# Nanobody contacts on a cyclophilin-like protein

The nanobody covers a surface of helices and loops where hydrophobic side chains lie among charged ones. This surface belongs to a cyclophilin TM1367-like domain-containing protein from Thermoprotei.

Target sequence: MCDLRIAVKRPNGSVLVEAEIYRDWCPLNYEIISAILPAKARAYTLDSYAVYFTLGIRVLLEKPYESAKPGDVLVIPYTNSIAVVIEPVEKLRFKSTLIGKTVGGFETLRNIRKGEPVIIDRVTKSKASGAAPWERGR

Starting nanobody: QWQLVESGGGLVQAGGSLRLSCTASGFDSSRNSFGWYRQTAGNEREWVAFISSDGSTRYADSVKGRFTISRDNAKNTVYLQMNSLKPEDTAVYYCATVDTSGPVRASWGQGTPVTVSS

This is the structural model for those sequences.
Amino acid sequence: MCDLRIAVKRPNGSVLVEAEIYRDWCPLNYEIISAILPAKARAYTLDSYAVYFTLGIRVLLEKPYESAKPGDVLVIPYTNSIAVVIEPVEKLRFKSTLIGKTVGGFETLRNIRKGEPVIIDRVTKSKASGAAPWERGR
Amino acid sequence: QWQLVESGGGLVQAGGSLRLSCTASGFDSSRNSFGWYRQTAGNEREWVAFISSDGSTRYADSVKGRFTISRDNAKNTVYLQMNSLKPEDTAVYYCATVDTSGPVRASWGQGTPVTVSS
């Protein structure tokens, strides 16, 4: 059960990836992320194994996470970012905290252009409510 | 202007106890959430404990049952009571805070060293 569902979108509204963020894994980061949405970010590749989205605000190394698998969602304090892992990696290049997991696929992230603008926001239903019980309006 | 000052660190024998304090100055911290973190020599900083503005708490598995986070809003202070200390608890302990009631602000303290001798 997730505490927060997010989507990373292009400015035209195309969804790149959705993810669930779990409060119990990352209490202070969860509060930071929840409070800044919607957030403008820029996307970058990290080696061959991840895409990260710069937030412009500081995130915290809460619980270190050393190896990752596809679909893991991290925060990376060194780059002030949220990241999605797209390939297995035995040792992460940067100290990171696991905060959640992707929902559905992440193949769109393989075509990210360097510095591409994105918007990170809560998943909301434009026509009907179906949000988790903890959903708050903007 | 926002400042967090940790105190209460020191040298203690294994099995002993210490109480760390994190005092906020330059702001009213009653709406803030706080976390305690620690960093051992040559290792990454790790999360230890969390307390929300409403008093809810969470702990890392390595400290559950031994450490207790608490707050006294009248003193603008958060505490970490550390009992049954082990040599593995030796670290510099940091507090951090977040306020999300307006624009997001976060701050770290400077750290207080704790050494647990066997």

All structures and effects here are computed rather than measured, with each comparison resting on a model's assessment of the interface. Numbering is sequential along each chain and follows no antibody scheme. Each step is compared with the working design, the best so far.

1. The CDR3 replacements T100V and V104I alter residues lying against a target helix, T100 at E31 and A35, and V104 at A35 and I36. Predicted binding is stronger, and both enter the working design. Each new side chain reaches target I32, suggesting better hydrophobic coverage, although neither can be credited alone.

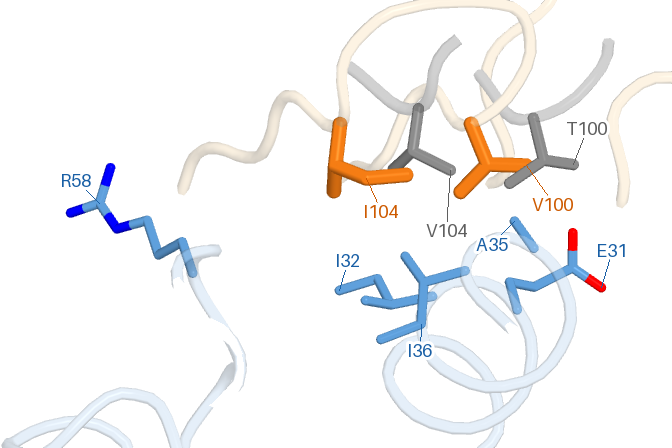
T100V and V104I are shown near target E31, I32, A35 and I36, with old side chains gray, new ones orange and target residues blue. Each close-up shows one of several predicted models, with close polar atoms joined by dashes; the text follows the consensus of the predictions, so the two can differ.

2. F50W enlarges a CDR2 ring that rests on target P27, L28 and E31. Predicted binding is much weaker, so F50 stays. Tryptophan reaches target R23 but leaves E31, and binder S33 also loses its packing there. The larger ring probably fits this space poorly.

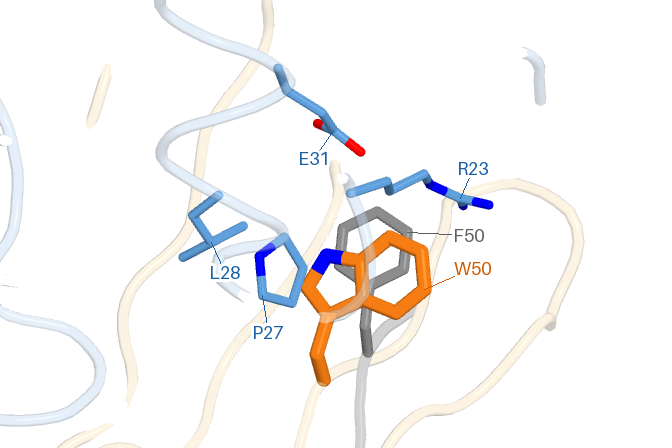
F50W is shown with target R23, P27, L28 and E31.

3. In CDR1, G35P replaces a glycine that only grazes target L28. The result is weaker predicted binding, and glycine is retained. Proline contacts target P27 and L28, but binder Y37 and F50 both lose L28, so it may displace more useful packing.

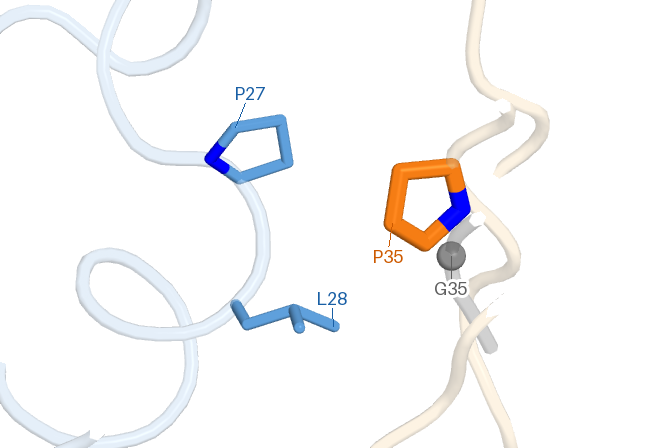
G35P appears beside target P27 and L28.

4. F50I removes the ring on target P27, L28 and E31, while V100N puts an amide where valine meets target E31, I32 and A35. Predicted binding weakens sharply, and the pair is dropped. The model cannot place this variant reliably; lost nonpolar packing at either site is a possible cause.

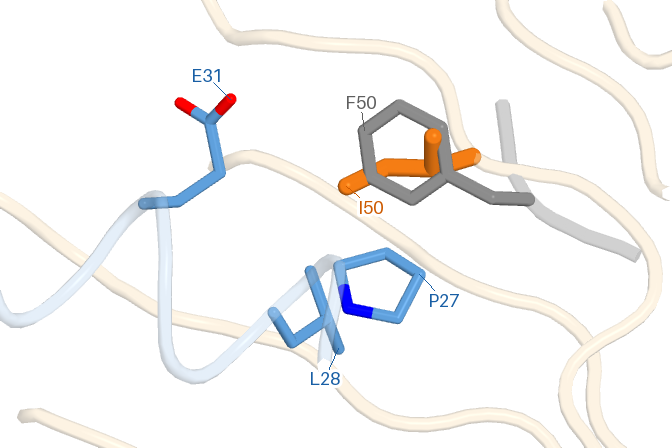
F50I is drawn with target P27, L28 and E31.

5. A106M lengthens a CDR3 side chain that touches target L60. Predicted binding is essentially unchanged, and alanine stays. Methionine extends to I32 and R58 of the target, but these added contacts bring no evident benefit.

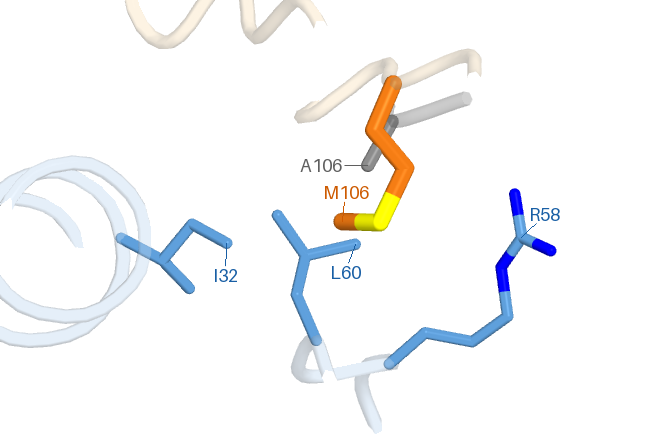
A106M is shown near target I32, R58 and L60.

6. F50E introduces an acid where the ring meets target P27, L28 and E31. With predicted binding weaker, the working design keeps F50. Glutamate packs only against P27 and lies near the negative E31, so lost packing and repulsion may both contribute.

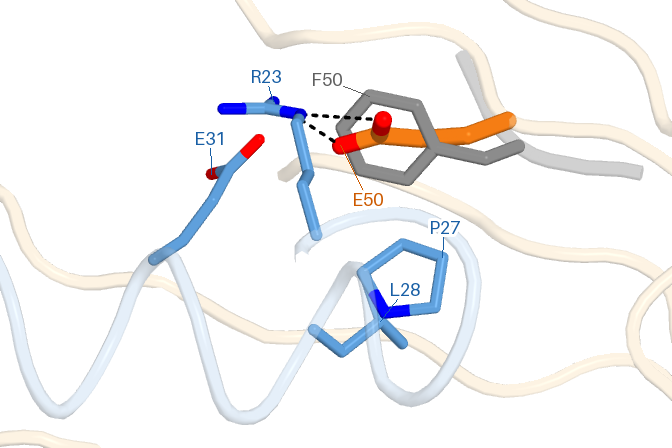
F50E appears with target R23, P27, L28 and E31.

7. A106F puts an aromatic ring in place of the alanine touching target L60. Predicted binding becomes stronger, and F106 is carried forward. The ring lies along target loop residues R58, V59 and L60, and binder W108 regains contact with L60. Since methionine gives no gain, a rigid, flat shape may matter more than added reach.

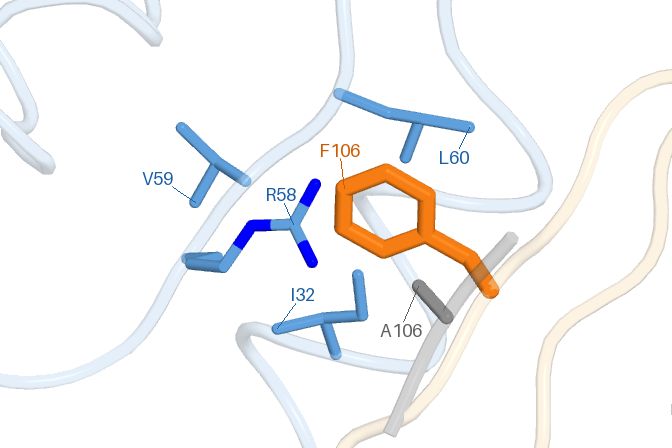
A106F is drawn beside target I32, R58, V59 and L60.

8. G35Y enlarges the glycine near target L28, and V100K adds charge at the valine against target E31, I32 and A35. Predicted binding is far weaker, and neither is kept. No dependable binding orientation emerges. Crowding at position 35 or charge beside hydrophobic helix residues could be responsible.

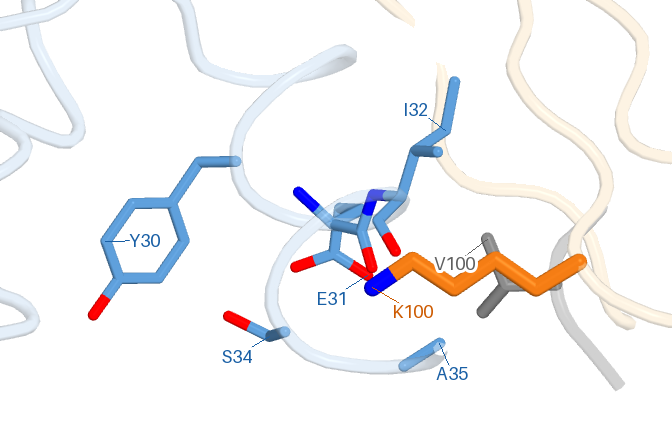
V100K is overlaid on the earlier pose near target E31, I32 and A35.

9. R58E reverses the charge of a binder CDR2 residue that forms a salt bridge with target D24 but lies against the positive target R23. Predicted binding is stronger, and E58 joins the working design. The nanobody shifts, and E58 forms a salt bridge with target K63. Binder S33 gains packing on target P27 and a backbone hydrogen bond with E31, while framework Y37 trades its hydrogen bond to target E62 for one to the L61 backbone. Both charge pairing and the new seating probably contribute.

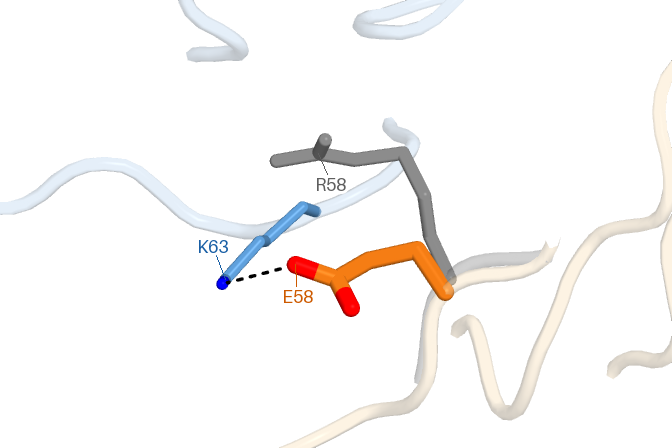
R58E is shown with target K63, the old binder overlaid on the new pose.

10. N32K changes a CDR1 residue at the fringe of target E31, and V98N changes a CDR3 valine seated on target L28, E31 and I32. The pair gives much weaker predicted binding and is discarded. Its placement is uncertain. A polar amide may suit the valine's hydrophobic surroundings poorly, but the lysine's effect cannot be separated.

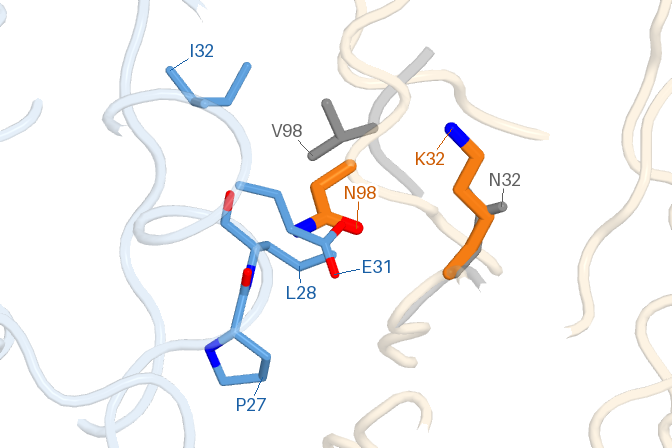
V98N and N32K are overlaid on the earlier pose near target P27, L28, E31 and I32.

11. S33K replaces the CDR1 serine that touches target P27 and hydrogen-bonds to E31. Predicted binding is greatly weakened, so serine remains. The model finds no reliable arrangement. Although lysine complements the charge of E31, it is probably too long for this close contact.

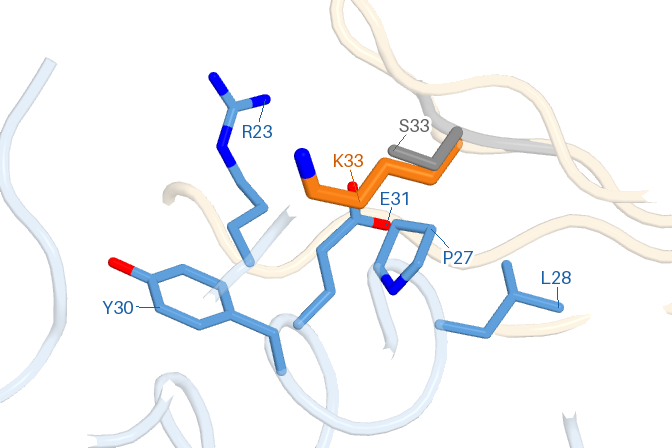
S33K is overlaid on the earlier pose beside target P27, L28 and E31.

12. In CDR2, S52K replaces another serine resting on target P27. Much weaker predicted binding follows, and S52 is retained. Lysine still touches P27, but the hydrogen bonds between binder S33 and target E31 disappear, suggesting that its bulk disturbs the neighbouring fit.

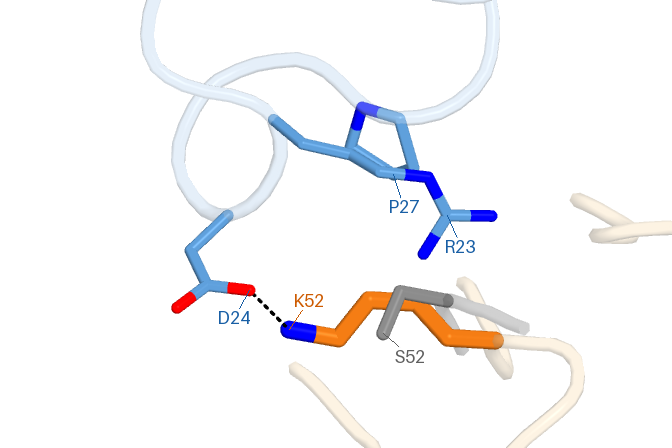
S52K appears with target R23, D24 and P27.

13. S56G removes a CDR2 hydroxyl that hydrogen-bonds to target D24, and E58I removes the acid paired with target K63. Together they make predicted binding far weaker and are set aside. The binder shifts, with I58 against D24 and G56 making no consistent contact. Loss of the polar pairings, including binder Y37 with target L61, may explain the decline.

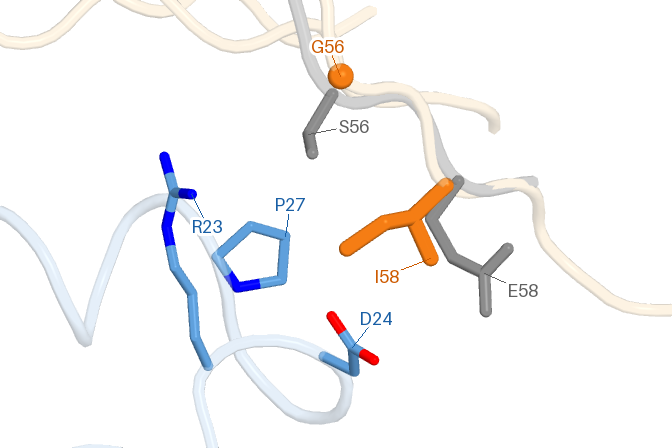
E58I and S56G are shown near target R23, D24 and P27, the old binder overlaid on the new pose.

14. S33L replaces the serine at target P27 and E31, while F50R replaces the ring now resting on target W25 and P27. Predicted binding is much weaker, and the working design stands. The variant has no trustworthy placement. Leucine lacks serine's hydroxyl and arginine brings charge to a nonpolar contact, so either could interfere.

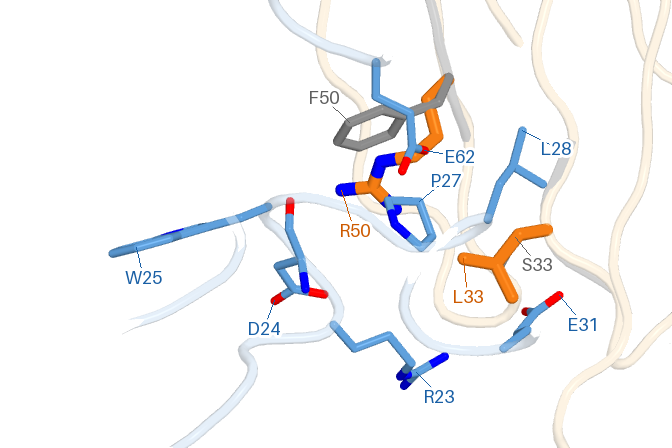
F50R and S33L are overlaid on the earlier pose near target W25, P27 and E31.

15. E58R reverts the partner of target K63, and F106T shrinks the ring now covering target L28, I32, V59 and L60. Predicted binding weakens greatly, so both are rejected. The nanobody shifts, its R58 returning to target D24 and R23, while T106 touches only L60. The pair appears to undo earlier gains, in unknown proportions.

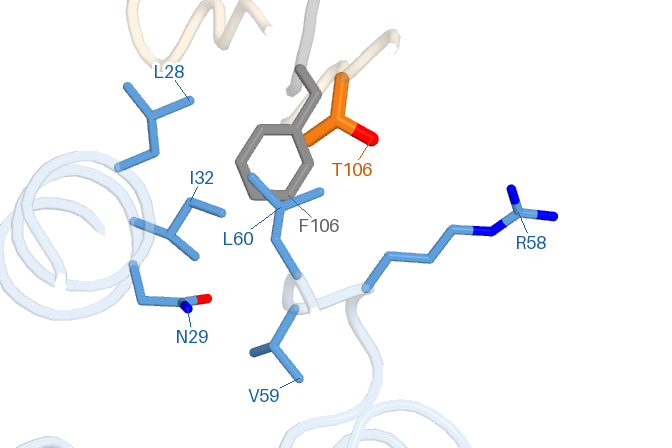
F106T is drawn with target L28, I32, V59 and L60.

16. In CDR2, S53D replaces a serine hydrogen-bonded to target R23, and D54T removes an acid near target D24. Predicted binding is about the same, and neither is adopted. D53 forms a salt bridge with R23 but approaches target E31, T54 makes little contact, and binder S56 loses its bond to D24. Gains and losses may cancel.

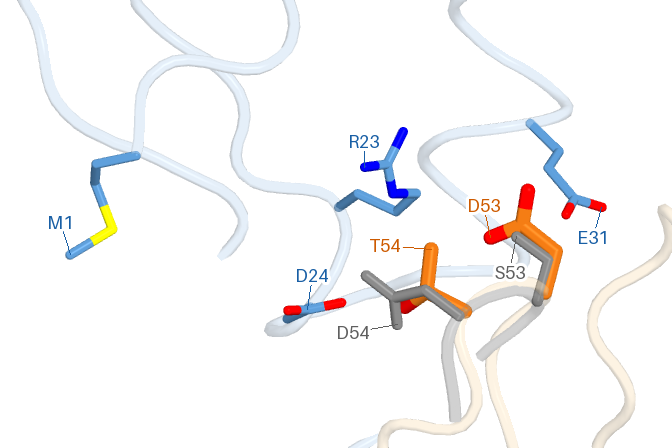
S53D and D54T appear near target R23, D24 and E31.

17. D54K reverses the binder charge beside target D24. Predicted binding hardly changes, leaving D54 in place. Lysine rests against target R23, and binder S52 takes over from S56 in hydrogen-bonding to D24. The original like-charge contact seems to cost little.

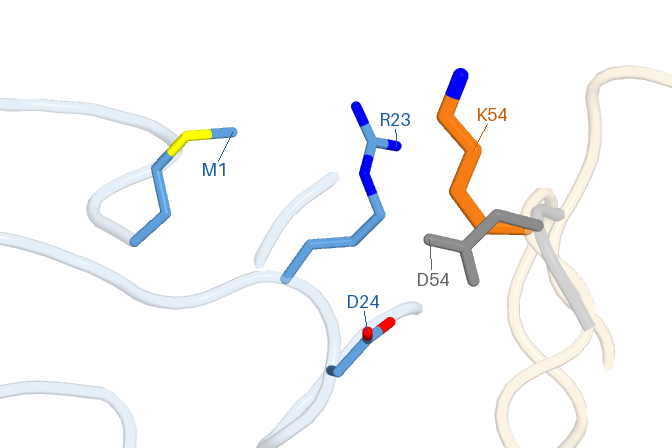
D54K is shown with target M1, R23 and D24.

18. F50R alone replaces the ring against target W25 and P27. Predicted binding is far weaker, and phenylalanine stays. With no reliable placement, new contacts cannot be described, but a flexible, charged side chain probably substitutes poorly for the ring.

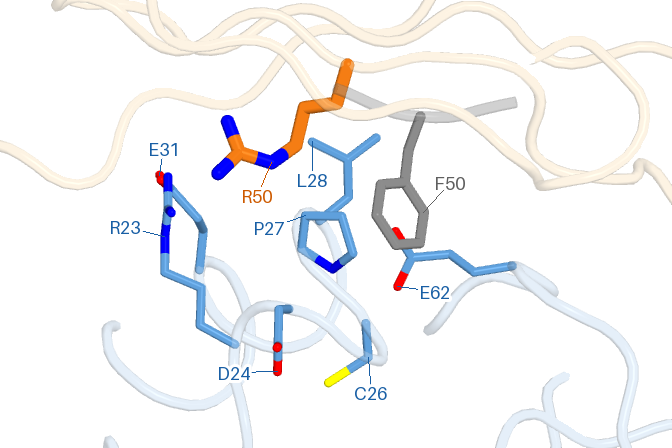
F50R is drawn near target R23, D24, P27, L28 and E31.

The best design overall carries R58E, T100V, V104I and A106F. Its predicted binding is much stronger than that of the starting nanobody, and its interface is modelled with confidence.

Final nanobody: QWQLVESGGGLVQAGGSLRLSCTASGFDSSRNSFGWYRQTAGNEREWVAFISSDGSTEYADSVKGRFTISRDNAKNTVYLQMNSLKPEDTAVYYCATVDVSGPIRFSWGQGTPVTVSS

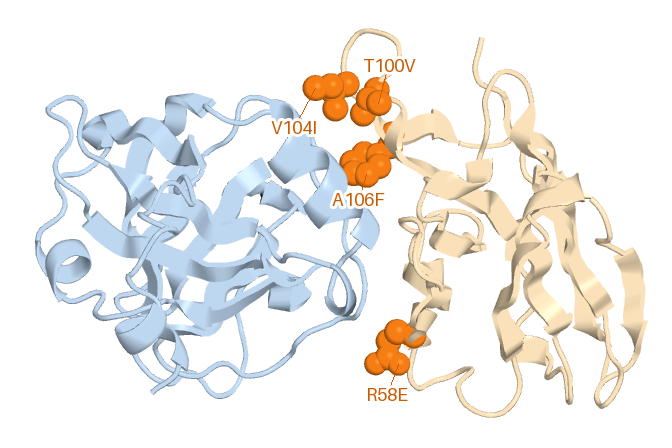
The final complex shows the target in pale blue and the binder in pale orange, with side chains that differ from the start as orange spheres.

The predictions favor a binder that covers the target's hydrophobic helix and loop surface with nonpolar CDR3 residues: V98 at L28 and I32, I104 at A35, I36 and I57, and an aromatic F106 spanning L28, I32, V59 and L60. V100 and I104 are supported only as a pair. Framework Y37, W47 and W108 add contacts along the target loop, and at target W25 and P27, binder F50 fares better than every alternative tried.

Around this core, the predictions favor an acid at binder position 58 facing target K63, a small hydrogen-bonding residue at 33 facing E31, and a small residue at 52. Position 54 appears tolerant. They disfavor lysine at 33 or 52, proline at 35, and charge or a larger ring at 50. Polar side chains at 98 and 100 also look unfavorable, although that evidence comes only from paired replacements.